User: A histidine sits among glutamates on a helix of my target, a Thoeris anti-defense 2-like domain-containing protein from Caudoviricetes. How does an antibody Fv meet that site?

Target: MKSSYSFEAALEHMKEGGKVSREGWNGKGLTAFITDLHIADHHTQMFVLQSASGYNQWVPSASDLLARDWQLHKIE

Starting design: VH: EVQLVQSGAEVKKPGASVKVSCKASGYTITDYYIYWVRQAPGQGLEWIGEIYPGDGKTNFNEKFKSRATLTVDTSTSTAYLELSSLRSEDTAVYYCARGRPFDYWGQGTLVTVSS VL: DIQMTQSPSSLSASVGDRVTITCKASQNIIVALAWFQQKPGKAPKGLIYSATLDYSGVPSRFSGSGSGTDFTLTISSLQPEDFATYYCQQSKSLPWTFGQGTKVEIK

Structure prediction before any mutation:
Amino acid sequence: MKSSYSFEAALEHMKEGGKVSREGWNGKGLTAFITDLHIADHHTQMFVLQSASGYNQWVPSASDLLARDWQLHKIE
Amino acid sequence: EVQLVQSGAEVKKPGASVKVSCKASGYTITDYYIYWVRQAPGQGLEWIGEIYPGDGKTNFNEKFKSRATLTVDTSTSTAYLELSSLRSEDTAVYYCARGRPFDYWGQGTLVTVSS
Amino acid sequence: DIQMTQSPSSLSASVGDRVTITCKASQNIIVALAWFQQKPGKAPKGLIYSATLDYSGVPSRFSGSGSGTDFTLTISSLQPEDFATYYCQQSKSLPWTFGQGTKVEIK
Repeated sequence: MKSSYSFEAALEHMKEGGKVSREGWNGKGLTAFITDLHIADHHTQMFVLQSASGYNQWVPSASDLLARDWQLHKIE
Repeated sequence: EVQLVQSGAEVKKPGASVKVSCKASGYTITDYYIYWVRQAPGQGLEWIGEIYPGDGKTNFNEKFKSRATLTVDTSTSTAYLELSSLRSEDTAVYYCARGRPFDYWGQGTLVTVSS
Repeated sequence: DIQMTQSPSSLSASVGDRVTITCKASQNIIVALAWFQQKPGKAPKGLIYSATLDYSGVPSRFSGSGSGTDFTLTISSLQPEDFATYYCQQSKSLPWTFGQGTKVEIK
């Protein structure tokens, strides 16, 4: 895996369809990405945090936004 | 398995319109943008515009915005680029591509505009 | 618009050579940079996205580096099938724009 990134780079990667994680999430299996949702005839985008227990809407914390330990994952 | 298959070559006169088709298979067309890019003979690549088939939203290069129309027929999984008021400098190979990222491309459609 | 300038415009190389192609953006594009390979008569093929990540099935000899405005595509050991034209493309801001291309030829 390449060097750690800022949230700015992680966000650009997610906009490309990629998934990201933080080194600080090590051992928790957490991955963030952007998804498209079609709800009641509306199309919207939202951030998602994937964990072992499933998928939840993700609202980045201030700590997440200021972090420099972001990892970019290949699109499979 | 993912494929984008484009319609055949076209020869047009200046002032006419052309409509190029791009049939997608092997994936859910409403989940990805369809991009249109062209390449004039011996030249580089030029982005024309994009459409998100899930909601029909389009974005265009301003150079083409007044002359280009992008549509999708989701029942046939086919995207279309229509370019009107053709000029000789519109002679190019026109590609559709799936993004983001640009990971699958159609085979290209040569459009020749000559008098 | 963000202009993408590639260097060199063309180069001649032998099988086995290390080849380096650069791409400069007129504005900070962070990591929103892709590299494509195109052979004559064929559609472009994706090599690298997000500046450093390879598309599926891309040989390991292809690598991308850089962030911000300066980016590099490296082919560590050129193979016969790598003689082609290479393009960079930014996806930070509309309109999406391509570099002018770098033609890699047999020496």

Model: The light chain (LC) faces the helix around target H13 and the tail around K74, while the heavy chain (HC) reaches target E16, I75 and the strand residues D36 and H43. Numbering is sequential along each chain. All structures and binding outcomes here are predictions from modeled interfaces, not measurements.

User: What does LC D54T do? The CDR-L2 aspartate forms a salt bridge with target K74.

Model: It is predicted to be harmful, and no reliable pose emerges. Threonine lacks the negative charge that probably holds the lysine.

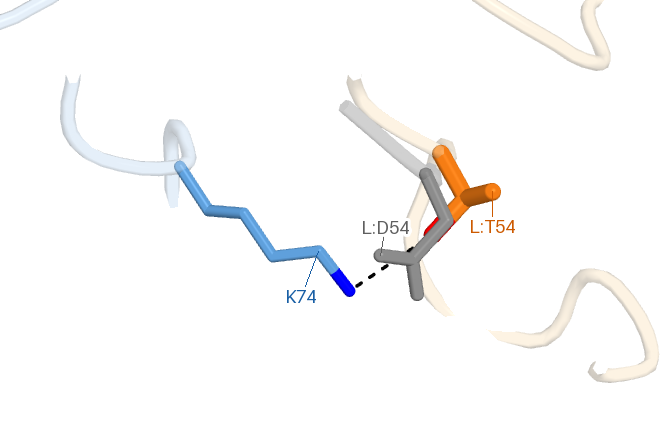
LC D54T beside target K74, with the old side chain gray, the new one orange and target residues blue. Dashes in these pictures mark polar contacts in a single prediction; some don't hold up in repeat predictions, and the text doesn't count them.

User: How about HC P101Y with LC T52D? The CDR-H3 proline rests on target I75, and the CDR-L2 threonine grazes target Y5.

Model: Together they are predicted to be harmful, leaving the pose uncertain. Losing proline's rigidity or adding a charge near the acidic helix could each be responsible.

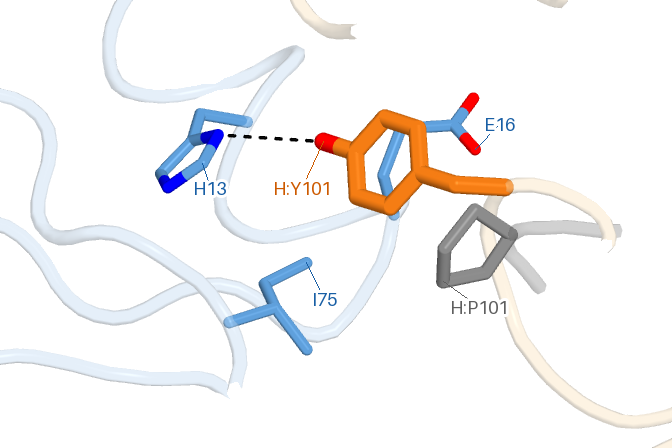
HC P101Y with target H13, E16 and I75.

User: And LC Y49F? This framework tyrosine lies against target H13 and I75 and hydrogen-bonds to the I75 backbone.

Model: Small as it is, the substitution is predicted to be harmful, with no dependable placement. Phenylalanine lacks only the hydroxyl, so that hydrogen bond likely matters.

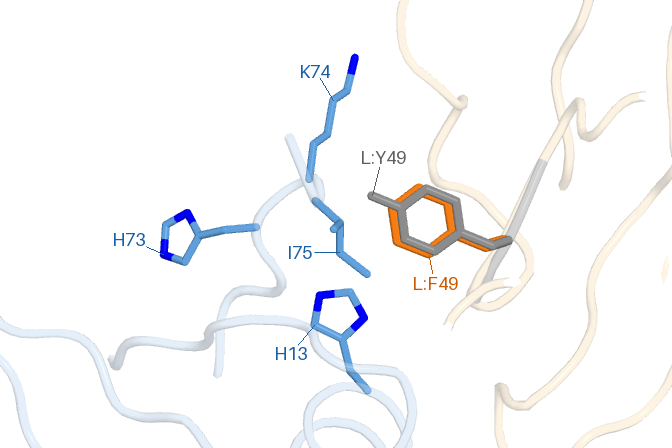
LC Y49F with target H13, K74 and I75.

User: What about HC D103S, in CDR-H3, where the aspartate makes no lasting target contact?

Model: This variant is predicted to be helpful and becomes the running best. Serine makes no lasting contact either, so the contacts offer no explanation. Shedding a negative charge might suit a glutamate-rich site.

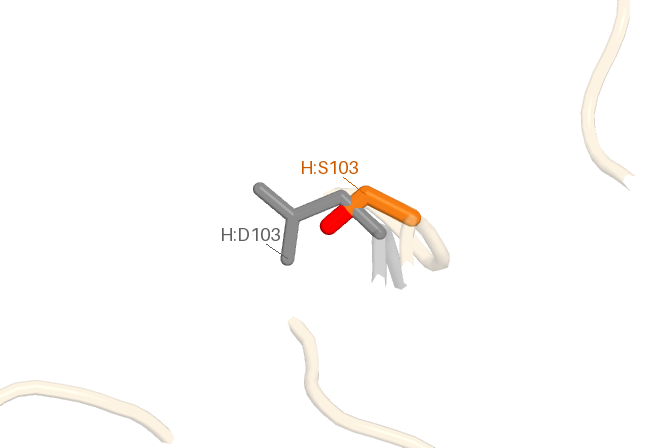
HC D103S, with no target residue close enough to draw.

User: In CDR-L2, the leucine now packs against target L72 and K74. How does LC L53N fare?

Model: It is predicted to be harmful, and the pose becomes doubtful. A polar amide is probably a poor partner for a leucine and the carbon stem of a lysine.

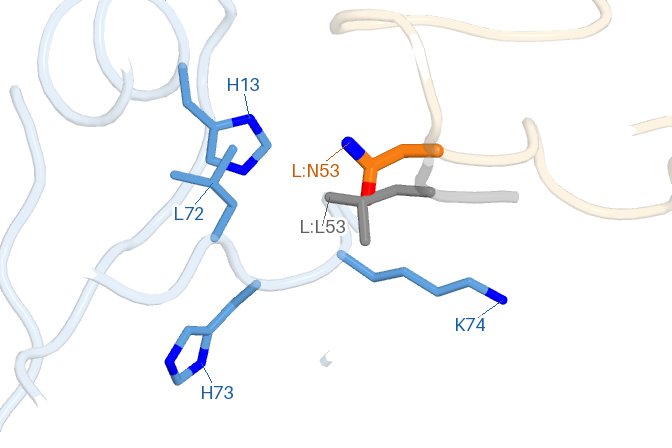
LC L53N with target L72 and K74.

User: Suppose HC P101I comes with LC S91R. The proline touches target I75, and the CDR-L3 serine hydrogen-bonds to target E16.

Model: The pair is predicted to be harmless, with about no change, so the running best stands. HC I101 touches target E16 and I75, LC R91 packs and forms a salt bridge with target E16, and HC R100 gains a salt bridge with target D36. These gains may only repay what the old residues provided.

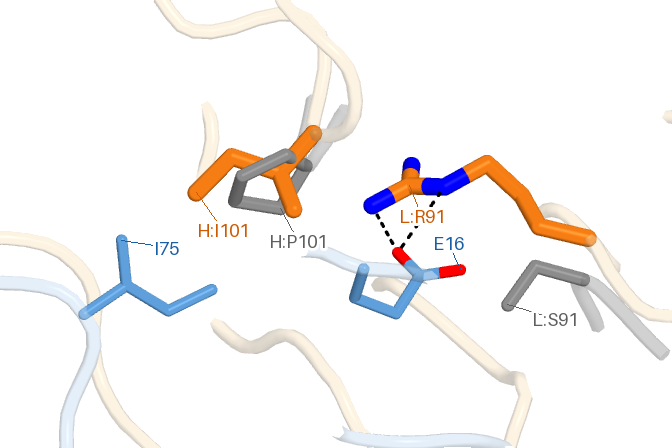
HC P101I and LC S91R with target E16 and I75.

User: What if LC L53D replaces the leucine lying against target L72 and K74?

Model: That is predicted to be very harmful, with no trustworthy pose. Although aspartate could in principle pair with the lysine, both polar replacements suggest that this position needs hydrophobic contact.

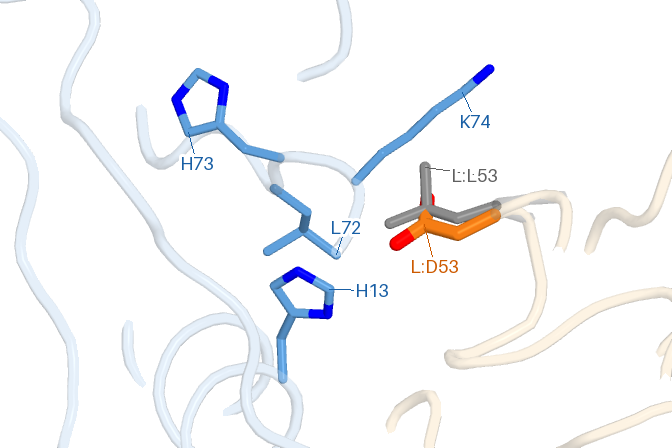
LC L53D, laid onto the earlier design's pose, with target L72 and K74.

User: And LC S91Y, at the serine that hydrogen-bonds to target E16?

Model: It is predicted to be strongly harmful, and the Fv cannot be placed with confidence. Size alone is an unlikely cause, since arginine fits in the earlier pair. A rigid ring may be unable to adjust around the glutamate.

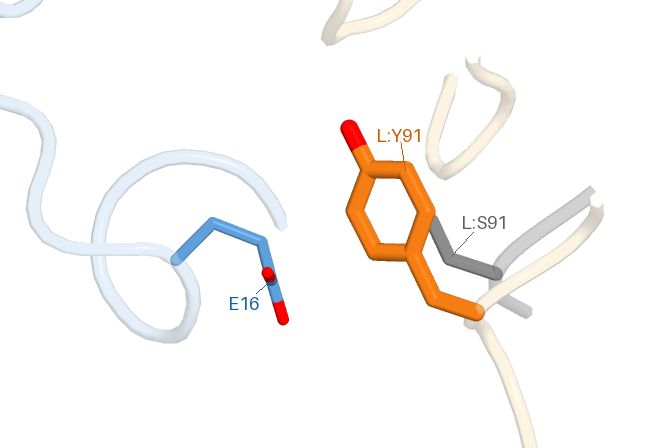
LC S91Y beside target E16.

User: What does HC P101I do alone, replacing the proline on target I75?

Model: Alone it is predicted to be harmful, and the pose is unresolved. Proline may hold CDR-H3 in shape. This also suggests that LC S91R offsets a cost in the earlier pair, though its solo effect is unknown.

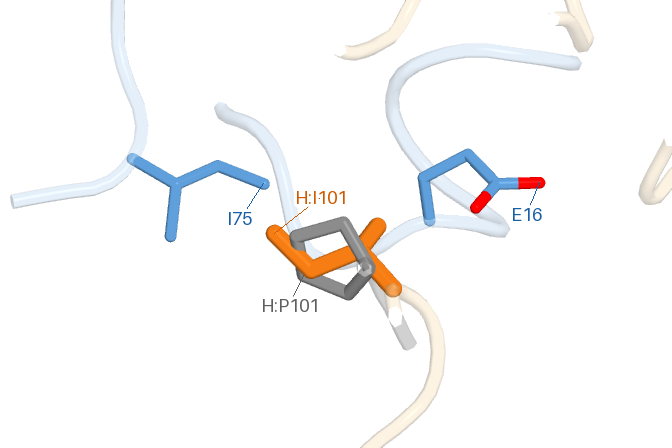
HC P101I with target E16 and I75.

User: The CDR-L3 lysine leans on target E12. What happens with LC K92Y?

Model: The variant is predicted to be very harmful and yields no convincing pose. Lysine's positive charge probably complements the acidic helix, even without a modeled salt bridge.

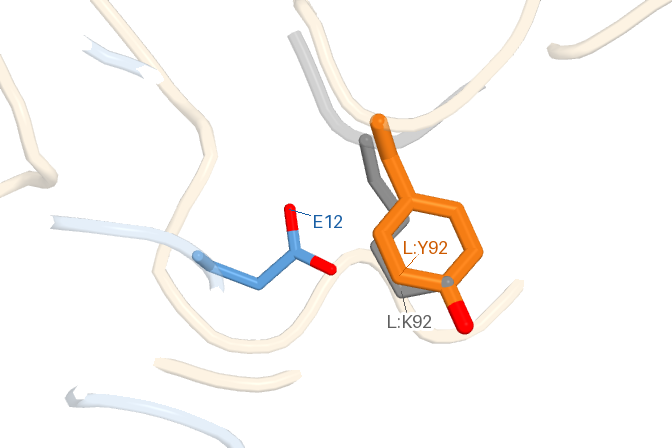
LC K92Y beside target E12.

User: How about LC I30D/K92D? The CDR-L1 isoleucine covers target E8, A9 and E12, and the lysine touches E12 too.

Model: This combination is predicted to be severely harmful, with no settled placement. Two carboxylates facing glutamates would likely be repelled, and the isoleucine's packing surface goes too. Their shares cannot be separated.

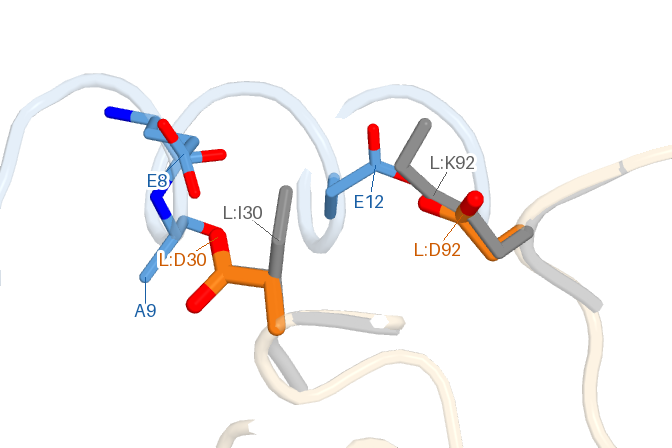
LC I30D/K92D, laid onto the earlier design's pose, with target E8, A9 and E12.

User: What about HC D55Q/P101W? The CDR-H2 aspartate only brushes target H43, and the proline sits on target I75.

Model: The two are predicted to be harmful together, and the pose is unreliable. Losing the proline is a plausible cause, given the isoleucine result, but the glutamine's part is unknown.

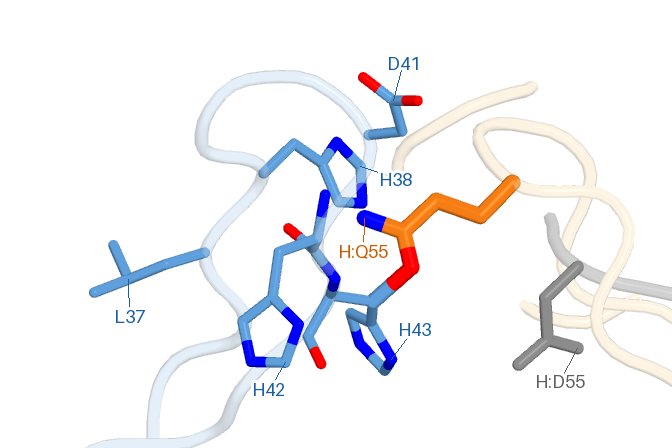
HC D55Q with target H38, D41 and H43.

User: Consider LC Y49R/S91T. The tyrosine engages target H13 and I75, and the serine bonds to target E16.

Model: This variant is predicted to be harmful, with no clear pose. Arginine gives up the tyrosine's ring and hydroxyl, while threonine adds a methyl that could crowd the glutamate. Either might account for it.

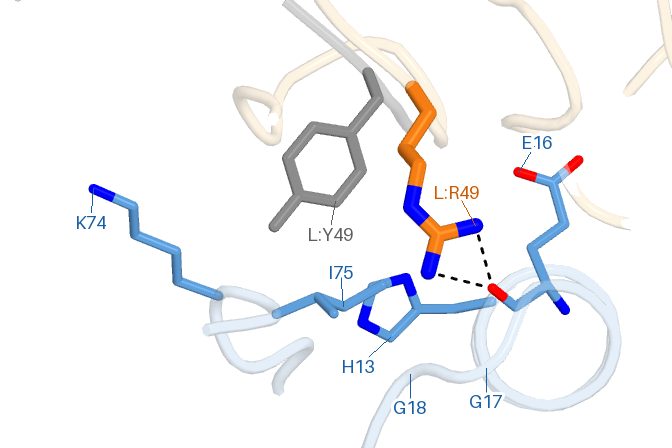
LC Y49R with target H13, E16 and I75.

User: And HC F102L, at a CDR-H3 phenylalanine without any steady hold on the target?

Model: It is predicted to be helpful, and joins HC D103S in the running best. Leucine has no steady target contact either, so any reason is speculative. It may alter how the loop sits between the two chains.

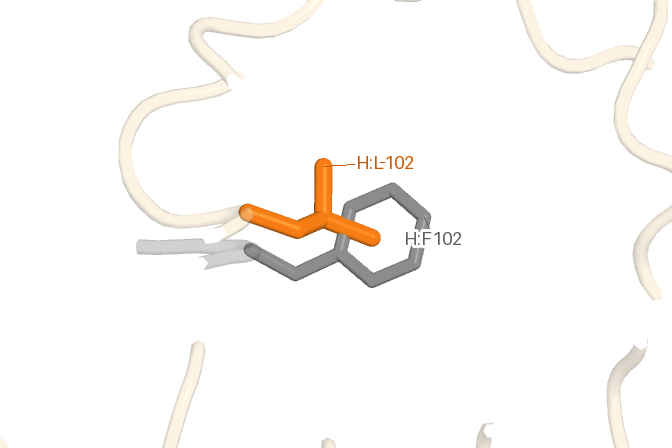
HC F102L, with no target residue near enough to show.

User: What does HC Y52L do, where the CDR-H2 tyrosine rests against target H43?

Model: The swap is predicted to be harmless, making little difference, and is not kept. Leucine still meets target H43, and the HC T30 backbone gains a hydrogen bond to target H38. An aromatic ring appears optional here.

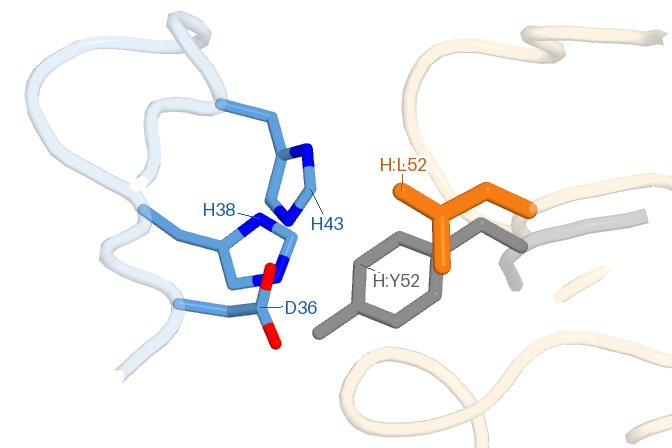
HC Y52L with target D36, H38 and H43.

User: How does LC K92Q compare with the lysine against target E12?

Model: Glutamine is predicted to be very harmful, and the pose loses its certainty. It is flexible and polar but neutral, which strengthens the inference that the positive charge matters.

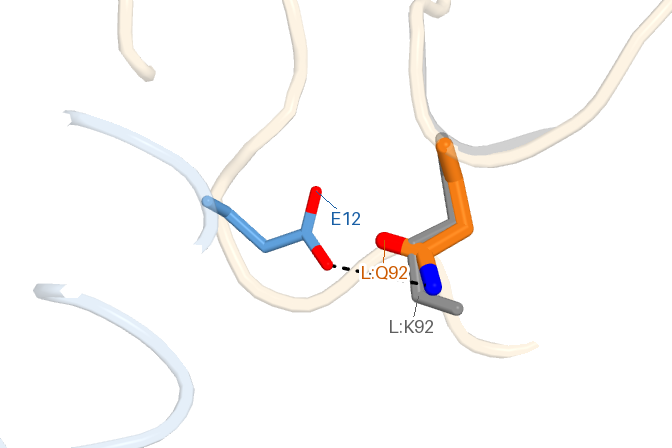
LC K92Q beside target E12.

User: What about HC D55Q with LC V31I? The aspartate now packs against target H43, and the CDR-L1 valine against target Y5 and A9.

Model: The pair is predicted to be very helpful and enters the running best. HC Q55 lies against target H38 and D41, while LC I31 keeps only A9. A longer, neutral side chain may sit more comfortably by target D41, and isoleucine may fill the space over the alanine better. Neither is tested alone, so they share the credit.

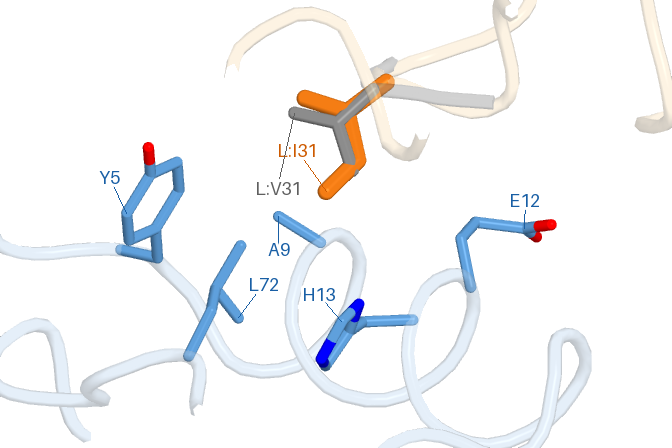
LC V31I with target Y5, A9, E12 and H13.

User: And LC Y49Q/T52I? The tyrosine holds target H13 and I75, and the threonine now hydrogen-bonds to target Y5.

Model: This is predicted to be harmful, so the running best stays. LC Q49 touches target I75 but loses H13 and the backbone bond, and LC I52 merely packs against target Y5. LC S91 gains packing on target E16 as HC R100 loses it. The missing hydrogen bonds are a likely cost.

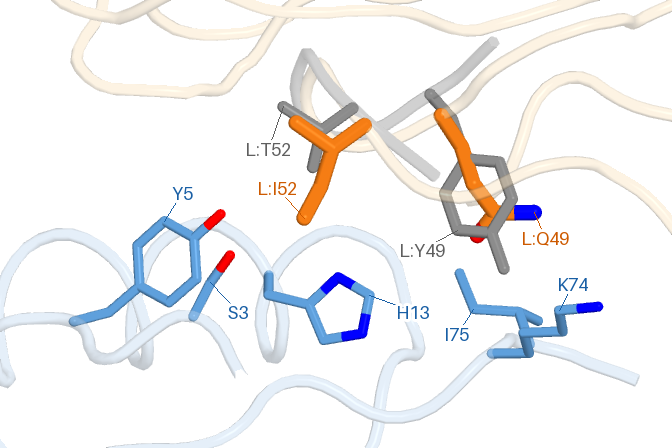
LC Y49Q/T52I with target Y5, H13 and I75.

User: Which design comes out best, and what does this target want?

Model: The best carries HC D55Q/F102L/D103S and LC V31I. It is predicted to bind far better than the start, with moderate confidence in its interface.

Final design: VH: EVQLVQSGAEVKKPGASVKVSCKASGYTITDYYIYWVRQAPGQGLEWIGEIYPGQGKTNFNEKFKSRATLTVDTSTSTAYLELSSLRSEDTAVYYCARGRPLSYWGQGTLVTVSS VL: DIQMTQSPSSLSASVGDRVTITCKASQNIIIALAWFQQKPGKAPKGLIYSATLDYSGVPSRFSGSGSGTDFTLTISSLQPEDFATYYCQQSKSLPWTFGQGTKVEIK

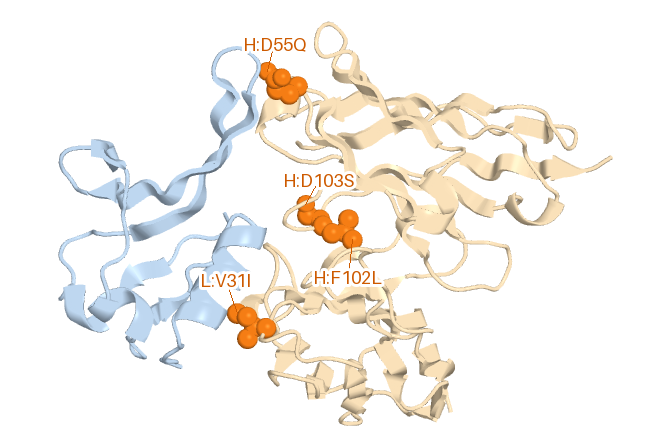
The final complex, with the target pale blue, the binder pale orange and side chains that differ from the start as orange spheres.

At the target's tail, the predictions favor tyrosine with its hydroxyl at LC 49 for H13 and I75, hydrophobic leucine at LC 53 for L72 and K74, an acid at LC 54 for K74, and proline at HC 101 against I75.

Along the helix, they favor lysine at LC 92 near target E12, isoleucines at LC 30 and 31 over target A9, and serine at LC 91 for target E16, with arginine tolerated alongside HC P101I. LC S50 and T52 supply hydrogen bonds to target H13 and Y5.

Elsewhere, they favor HC Q55 together with LC I31, tyrosine or leucine at HC 52, and HC L102 and S103 away from the contact surface. They argue against acids facing the glutamate-rich helix, polar residues at LC 53, tyrosine at LC 91 and losing the positive charge at LC 92.